# A nanobody on the helical face of a tetratricopeptide repeat protein

This site poses a problem of mixed chemistry: exposed isoleucine, methionine and aromatic side chains lie among basic, acidic and amide groups, so a binder has to cover nonpolar surface while accommodating the charges beside it. The target is a tetratricopeptide repeat protein from Brachyspira murdochii, possibly just one domain of it. All structures and outcomes here come from computation, not from experiment.

Target sequence: NKDLKIDPNHIKSYNNRGMIKYDMVFFEDAIKDYDRAIELDNNYFEAYFNRANAEYSLKMYKEALKDYKKALELDTTNNTVIENIKNIEDELDLK

Starting nanobody: QVQLVESGGGLVQPGGSLRLSCAASGFTVSKYDMAWFRQAPGKEREGVSWLWAVDGDTTYVDSVKDRFTISRHNANNTVYLQMNMLKPEDTAIYYCAAAGPDGALTVRNPSAYWGQGTQVTVSS

Predicted structure:
């Protein structure tokens, strides 16, 4: 299934641009793109997960935790998300 | 099926300009994220410019910012890379890329459709 259909809302393109900015260490700019993807689809696992990663890199731990928890709601068995939540909760001493 | 064919490479003196073309078939270039990557001898392939389907905005790595311009011409289904103020470190094989089924065109490990590449050599 190789059909790349661009939605008029362009949710995937926002997420992809965020990922490029993240790889270039432009975390704040990446978050802006992830925000737009989430506005267009508030059930978009990858955008929440990626925004959480960028927030974590900026040491915005409470924001990252909120976004990782939302990502976990969307993919309840994702071990990476589970581990990231645990690590942040340990850093914040949330028991 | 999906094909990307690059052209316009060549030998140029430092400070010179080249315009690369990427003719696409099997899809409409305005509907997908498009990018140019390059691979210098002995180095990993790296992304240099992106053209985003969502809004037509562009992104450039710092080393080419203000010197390179990515664009598209929908009538010809073609993406371009205008390269100005070329430097010896720009010497590389240049590849056109389009977002693949997973839609990612990452800096180092894109999941994408690729052209065969076109050689750009900037002689010192």
């Amino acid at each position: 299934n190789k059909d790349l259909k661009i939605d008029p809302n362009h949710i995937k393109s926002y997420n992809n641009r965020g990922m490029i900015k993240y790889d270039m260490v432009f975390f704040e700019d990446a978050i802006k793109d992830y925000d737009r993807a989430i506005e267009l689809d508030n059930n978009y696992f990858e955008a929440y997960f990626n925004r959480a990663n960028a927030e974590y890199s900026l040491k915005m731990y409470k924001e990252a935790l909120k976004d990782y928890k939302k990502a976990l709601e969307l993919d309840t068995t994702n071990n990476t998300v589970i581990e990231n939540i645990k690590n942040i909760e340990d850093e914040l001493d949330l028991k | 099926q999906v094909q990307l064919v690059e052209s316009g490479g060549g030998l140029v003196q430092p400070g010179g300009s080249l315009r690369l073309s990427c003719a696409a078939s099997g899809f409409t270039v305005s509907k997908y994220d498009m990018a140019w990557f390059r691979q210098a001898p002995g180095k990993e392939r790296e992304g240099v410019s992106w053209l985003w389907a969502v809004d037509g905005d562009t992104t450039y790595v710092d080393s080419v910012k203000d010197r390179f311009t990515i664009s598209r011409h929908n009538a010809n289904n073609t993406v371009y890379l205008q390269m100005n103020m070329l430097k010896p470190e720009d010497t590389a094989i240049y590849y056109c890329a389009a977002a693949g089924p997973d839609g990612a065109l990452t800096v180092r490990n894109p999941s994408a459709y690729w052209g065969q590449g076109t050689q750009v050599t900037v002689s010192s």

Numbering is sequential along each chain, not an antibody scheme. At the start, the nanobody's CDR2 does most of the work. Trp50 and Trp52 lie against target Ile20, Thr59 meets target Met24, and Asp55 and Asp57 pair with target Arg17. Each mutant is built on the incumbent, the best design so far, and compared with it.

## The loops around target His10 and Ser13

The first mutant is p.Tyr32Phe + p.Asp33Arg + p.Ala53Arg. Binder Tyr32 has no stable contact, binder Asp33 hydrogen-bonds to target Ser13 and Asn16, and Ala53 grazes target His10 and Ser13. It ranks lower, with no reliable pose. Bringing arginines toward a face that already carries lysine and arginine may be unfavorable, but the edits cannot be separated.

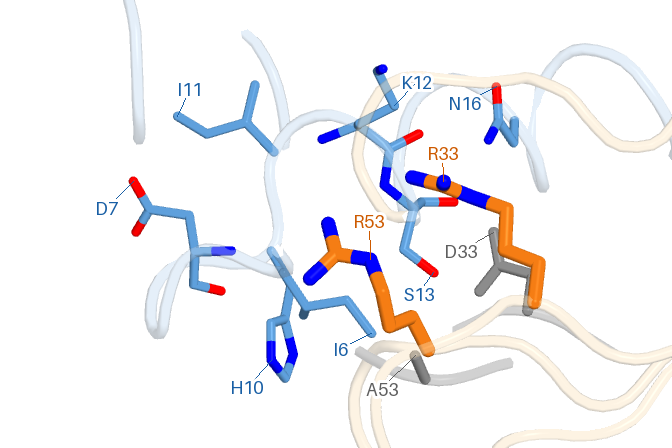
Overlay of p.Asp33Arg + p.Ala53Arg on the earlier pose near target His10, Ser13 and Asn16, with old side chains gray, new ones orange and target residues blue. Dashes in these pictures mark polar contacts in a single prediction; the discussion ignores those that don't recur across predictions.

Next comes p.Val54Glu + p.Ala104Val + p.Tyr113Arg. Val54 rests on target His10, Ser13 and Tyr14, and its backbone hydrogen-bonds to Ser13. Ala104 brushes target Asn16, while Tyr113 makes no lasting contact. The modelled interface deteriorates sharply, and the binder cannot be placed with confidence. A charge at the packed position 54 is one suspect among the edits.

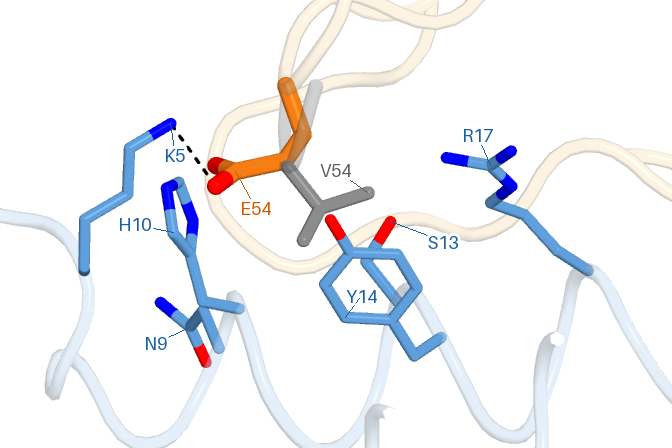
The p.Val54Glu edit beside target His10, Ser13 and Tyr14.

In p.Ala99Val + p.Pro101Arg + p.Tyr113Gly, only Pro101 starts with a steady contact, a backbone hydrogen bond to target Lys12. The mutant underperforms badly in silico and has no dependable pose. Arginine near that lysine, or a reshaped CDR3, could be responsible.

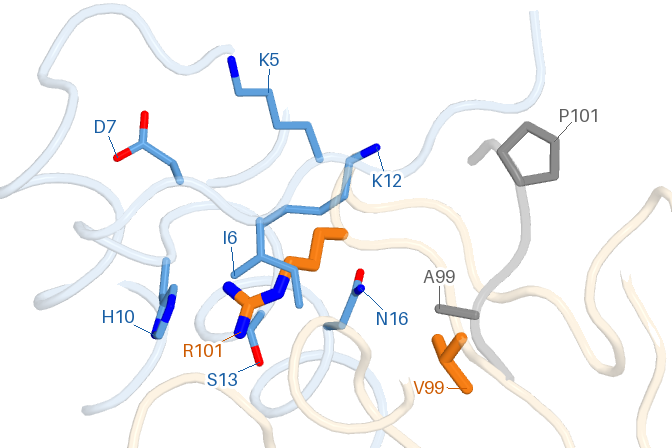
Overlay of p.Pro101Arg + p.Ala99Val on the earlier pose near target Lys12, Ser13 and Asn16.

The single edit p.Val54Ile adds a carbon to the side chain seated on target His10, Ser13 and Tyr14. It is predicted to impair binding, and the pose becomes uncertain. Since the chemistry is conserved, I would infer that this arrangement of loops leaves little spare room.

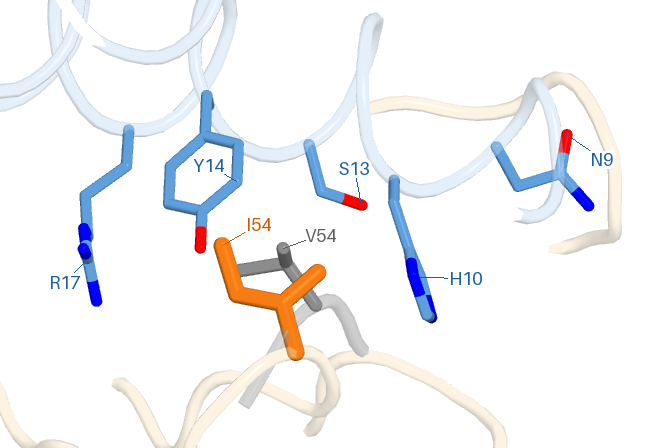
The p.Val54Ile edit near target His10, Ser13 and Tyr14.

With p.Tyr32Phe + p.Gly103Leu + p.Val107Thr, the edits fall at the margins: Gly103 skims target Lys12 and Asn16, and the other residues have no persistent partner. The mutant ranks lower. No trustworthy pose emerges, and the old contacts do not reveal which edit matters.

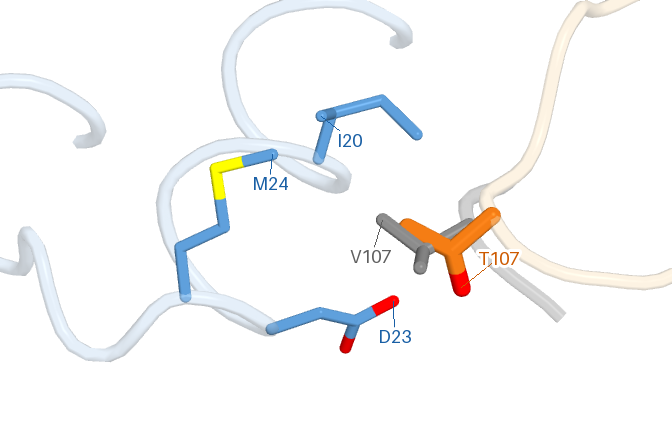
The p.Val107Thr edit with target Ile20, Asp23 and Met24.

Then p.Val54Asp puts a carboxylate in place of the valine lying against target His10, Ser13 and Tyr14. The modelled interface deteriorates severely, leaving no credible pose. Here the edit stands alone, and the likely cost is stripping water from a charge where a nonpolar group used to sit. That would fit the glutamate mutant too.

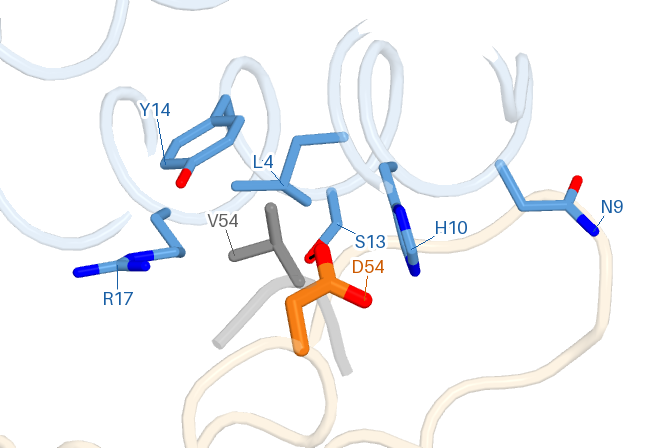
The p.Val54Asp edit facing target His10, Ser13 and Tyr14.

## The periphery of CDR1 and CDR3

The edit p.Tyr32Trp enlarges a CDR1 ring that has no stable hold on the target. The ranking is essentially unchanged. Tryptophan finds no partner either, while binder Asp33 loses its packing on target Ser13 and its hydrogen bond to Asn16, and the Val54 backbone lets go of Ser13. Those contacts may be dispensable.

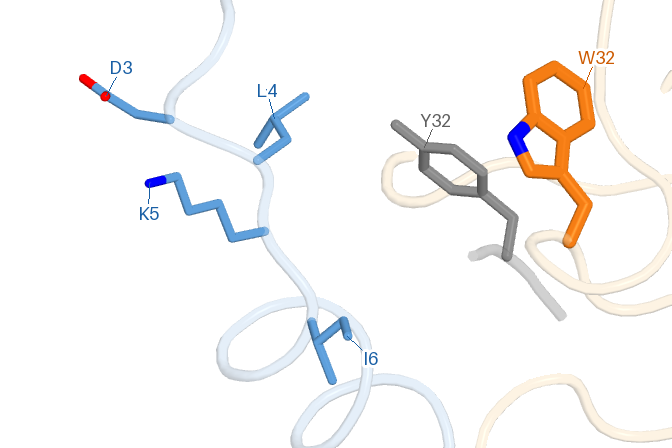
The p.Tyr32Trp edit near target Asp3, Leu4, Lys5 and Ile6.

In CDR3, p.Arg108Lys replaces an arginine that only just reaches target Asp23. The mutant performs about as well in silico. Lysine makes no steady contact, so the original touch probably contributes little. The starting design remains the incumbent.

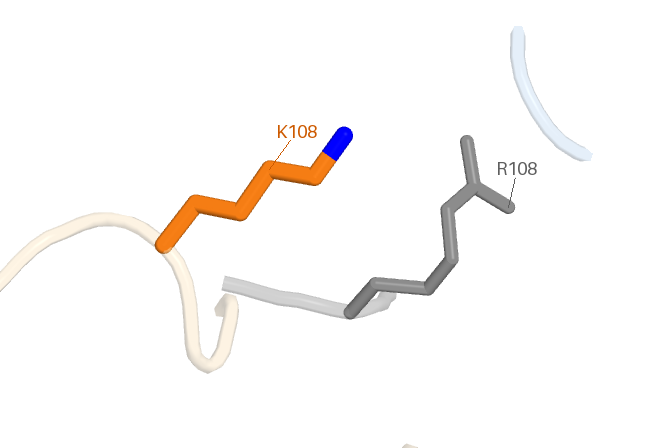
The p.Arg108Lys edit, with the old binder overlaid on the new pose and no target residue near enough to draw.

## Around target Arg17 and Ile20

The mutant p.Asp57Glu + p.Pro101Leu + p.Ala104Arg involves both CDR2 and CDR3. Asp57 forms a salt bridge with target Arg17, the Pro101 backbone bonds to target Lys12, and Ala104 lightly touches target Asn16. The modelled interface improves, and all of these edits are carried forward.

The pose shifts. Glu57 lies along target Arg17 and bridges to Arg17, Lys21 and Arg36, although it also approaches the like charge of target Asp33. Leu101 rests on target Ser13, while Arg104 lies across target Asn16 and Met19 and pairs with Asp23. Binder Asp62 gains target Phe26 and Thr106 gains target Ile20, as binder Asp33 gives up Ser13 and Asn16. Longer side chains plausibly cover more of the helical face, but no single edit can take the credit.

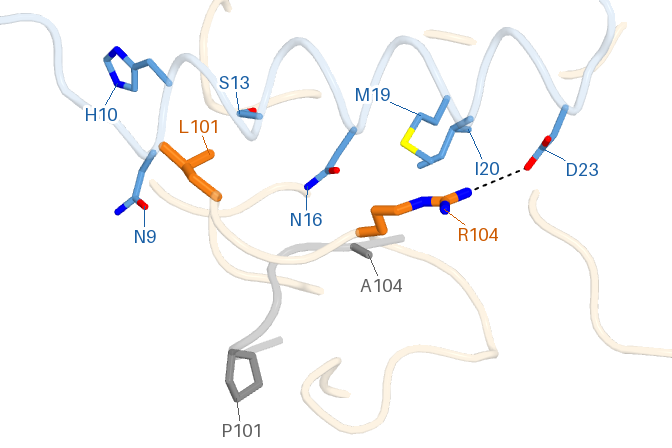
The edits p.Pro101Leu + p.Ala104Arg along target Ser13, Asn16, Met19 and Asp23, with the old binder overlaid on the new pose.

On this incumbent comes p.Trp50Phe + p.Asp102Trp + p.Thr106Phe. Trp50 covers target Ile20 and Met24, Thr106 also leans on Ile20, and Asp102 skims target Asn9, Lys12 and Asn16. The mutant ranks far lower and lacks a convincing pose. Shrinking one neighbor of Ile20 while enlarging another may spoil the fit, though the new tryptophan could equally be at fault.

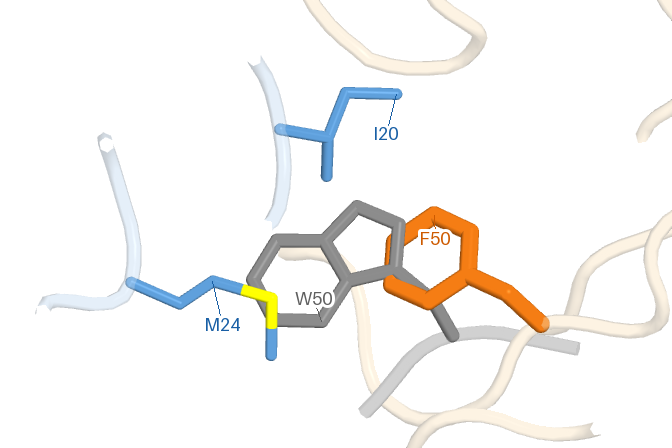
The p.Trp50Phe edit over target Ile20 and Met24.

The reversion p.Glu57Asp shortens the acid that reaches target Arg17, Lys21 and Arg36. Predicted binding hardly changes, and Glu57 stays. Aspartate only grazes Arg17, and binder Arg104 loses its bridge to target Asp23. These particular ion pairs therefore seem unnecessary, perhaps because a nearby negative charge is enough.

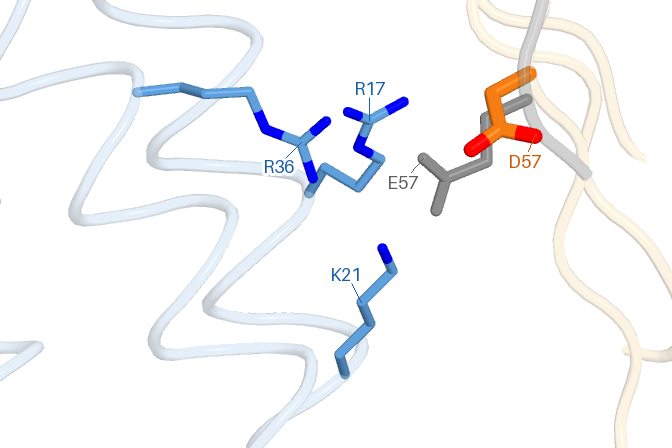
The p.Glu57Asp edit among target Arg17, Lys21 and Arg36.

Now p.Val54Ile is tried in the shifted pose, where the valine contacts target His10 and Tyr14. The mutant outperforms the incumbent in silico and replaces it. Isoleucine keeps both partners, binder Thr59 gains packing on target Met24, and the bridge from Arg104 to target Asp23 disappears. The same edit ranked lower in the starting design, so the shift has presumably made room for extra nonpolar bulk against the rings.

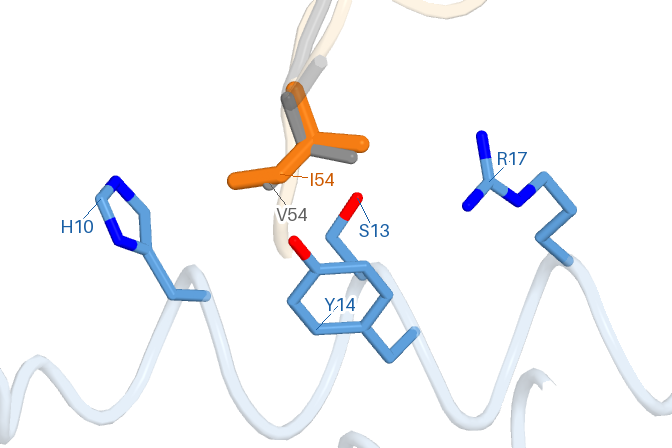
The p.Val54Ile edit beside target His10, Ser13, Tyr14 and Arg17.

With p.Thr106Asn, an amide replaces the threonine resting on target Ile20. This is predicted to impair binding. Asparagine makes only glancing contact with Ile20, probably because it lacks the methyl group that lets threonine pack against a hydrocarbon side chain.

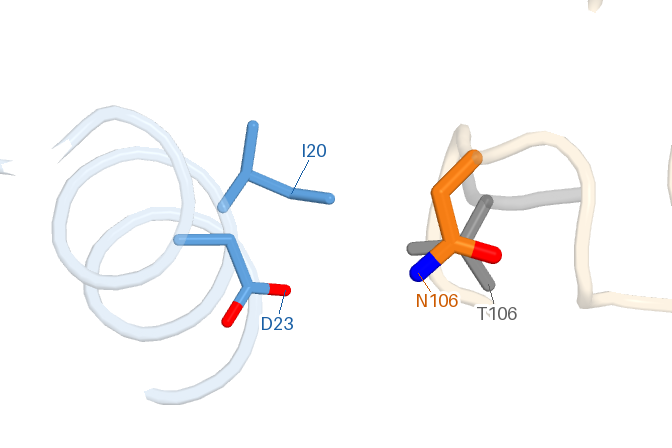
The p.Thr106Asn edit next to target Ile20 and Asp23.

## The CDR3 rim and the basic patch

The edit p.Gly103Val adds a side chain where the loop brushes target Asn16. The mutant ranks higher and becomes the incumbent. Valine still only brushes Asn16, so contacts do not explain the gain. A branched residue might restrict the loop's flexibility, but that is conjecture.

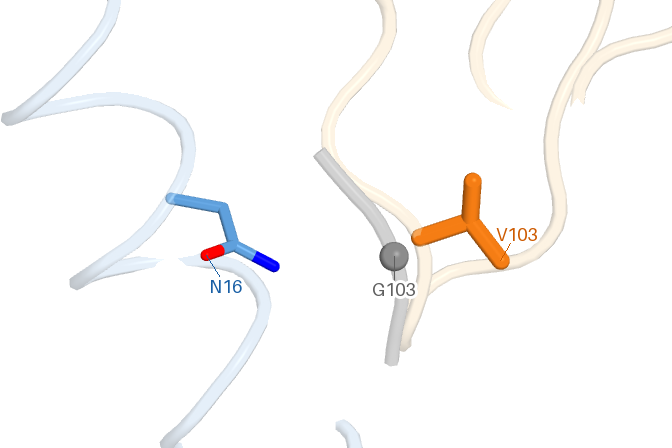
The p.Gly103Val edit near target Asn16.

Farther along CDR3, p.Ser111Asp introduces a charge at a position with no regular target contact. The modelled interface holds level, and serine is retained. Aspartate also stays clear of the target, presumably in solvent.

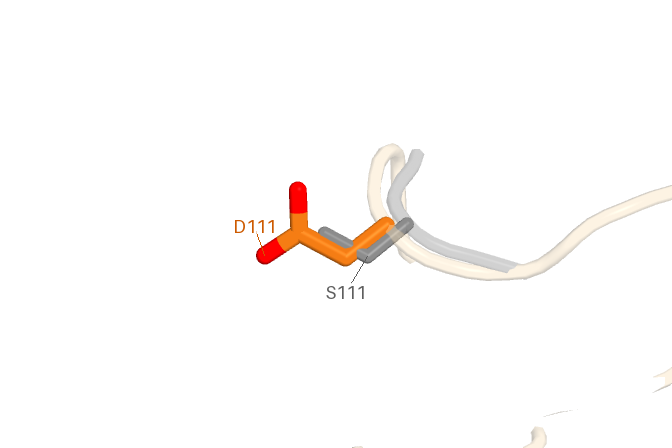
The p.Ser111Asp edit, with no target residue close enough to draw.

Back in CDR2, p.Glu57Tyr exchanges the acid now paired with target Arg17 and Lys21 for an aromatic ring. It underperforms in silico. Tyrosine scarcely touches Arg17 and cannot form salt bridges. Aspartate was tolerated with similarly little contact, which suggests that the basic patch favors a negative charge, or else has no place for a ring.

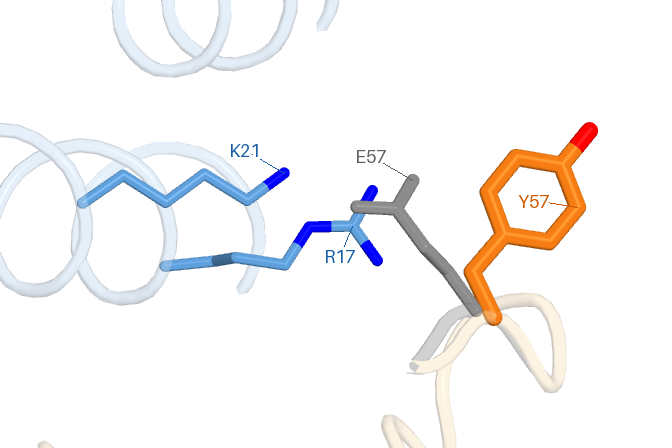
The p.Glu57Tyr edit by target Arg17 and Lys21.

The edit p.Leu105Met swaps nonpolar side chains at a position in slight contact with target Ile20. The modelled interface deteriorates. Methionine is just as marginal, but neighboring Thr106 loses its packing on Ile20. Leucine may help hold the loop so that threonine reaches the target.

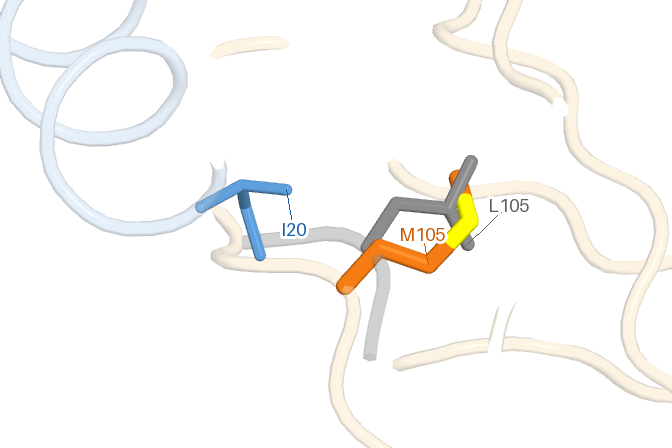
The p.Leu105Met edit beside target Ile20.

In p.Leu101Ile + p.Asp102Arg + p.Leu105Tyr, the outgoing Leu101 lies on target Asn9 and Ser13, Asp102 on Asn9, and Leu105 at the edge of Ile20. The mutant is predicted to impair binding greatly, and its placement is unresolved. Charge reversal near target Lys12 and altered loop packing are both plausible causes.

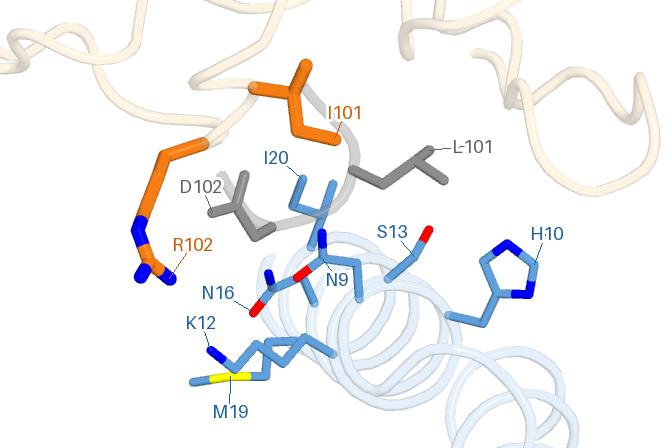
Overlay of p.Leu101Ile + p.Asp102Arg on the earlier pose near target Asn9, Lys12 and Ser13.

## The whole binding face

The best design is p.Val54Ile + p.Asp57Glu + p.Pro101Leu + p.Gly103Val + p.Ala104Arg. It ranks far higher than the start, although its predicted interface carries only moderate confidence.

Final nanobody: QVQLVESGGGLVQPGGSLRLSCAASGFTVSKYDMAWFRQAPGKEREGVSWLWAIDGETTYVDSVKDRFTISRHNANNTVYLQMNMLKPEDTAIYYCAAAGLDVRLTVRNPSAYWGQGTQVTVSS

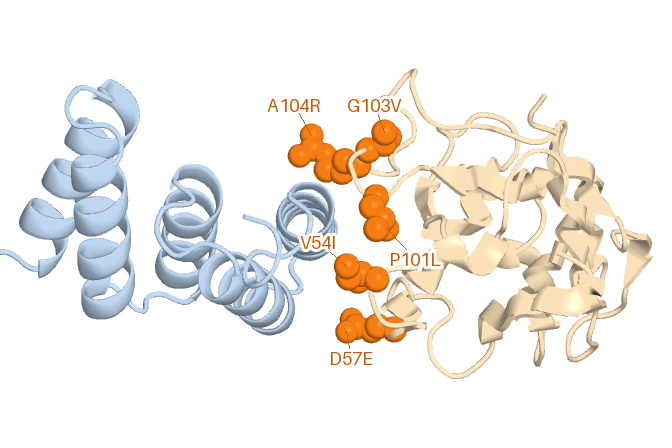
The final complex, with the target pale blue, the binder pale orange and side chains that differ from the start as orange spheres.

The predictions favor nonpolar cover over target Ile20 and Met24, supplied by binder Trp50, Trp52, Thr59 and Thr106, with Leu105 apparently in support. Against target His10 and Tyr14, position 54 does best with a branched aliphatic residue sized to the pose. Beside these, the acids Asp55 and Glu57 complement the target's Arg17, Lys21 and Arg36, and aspartate serves about equally at 57.

In CDR3, the favored design lays Leu101 and Asp102 against target Asn9, with the leucine also on Ser13, and stretches Arg104 over target Asn16, Met19 and Ile20. Those residues were never tested singly, whereas valine at 103 helps on its own in the model. Framework Asp62 extends the footprint to target Phe26.

The predictions argue against an acid at 54, tyrosine at 57, methionine at 105 and asparagine at 106, and they show no gain from the single edits at 32, 108 and 111. Above all, they favor preserving the nonpolar packing while keeping negative charge near the target's basic patch.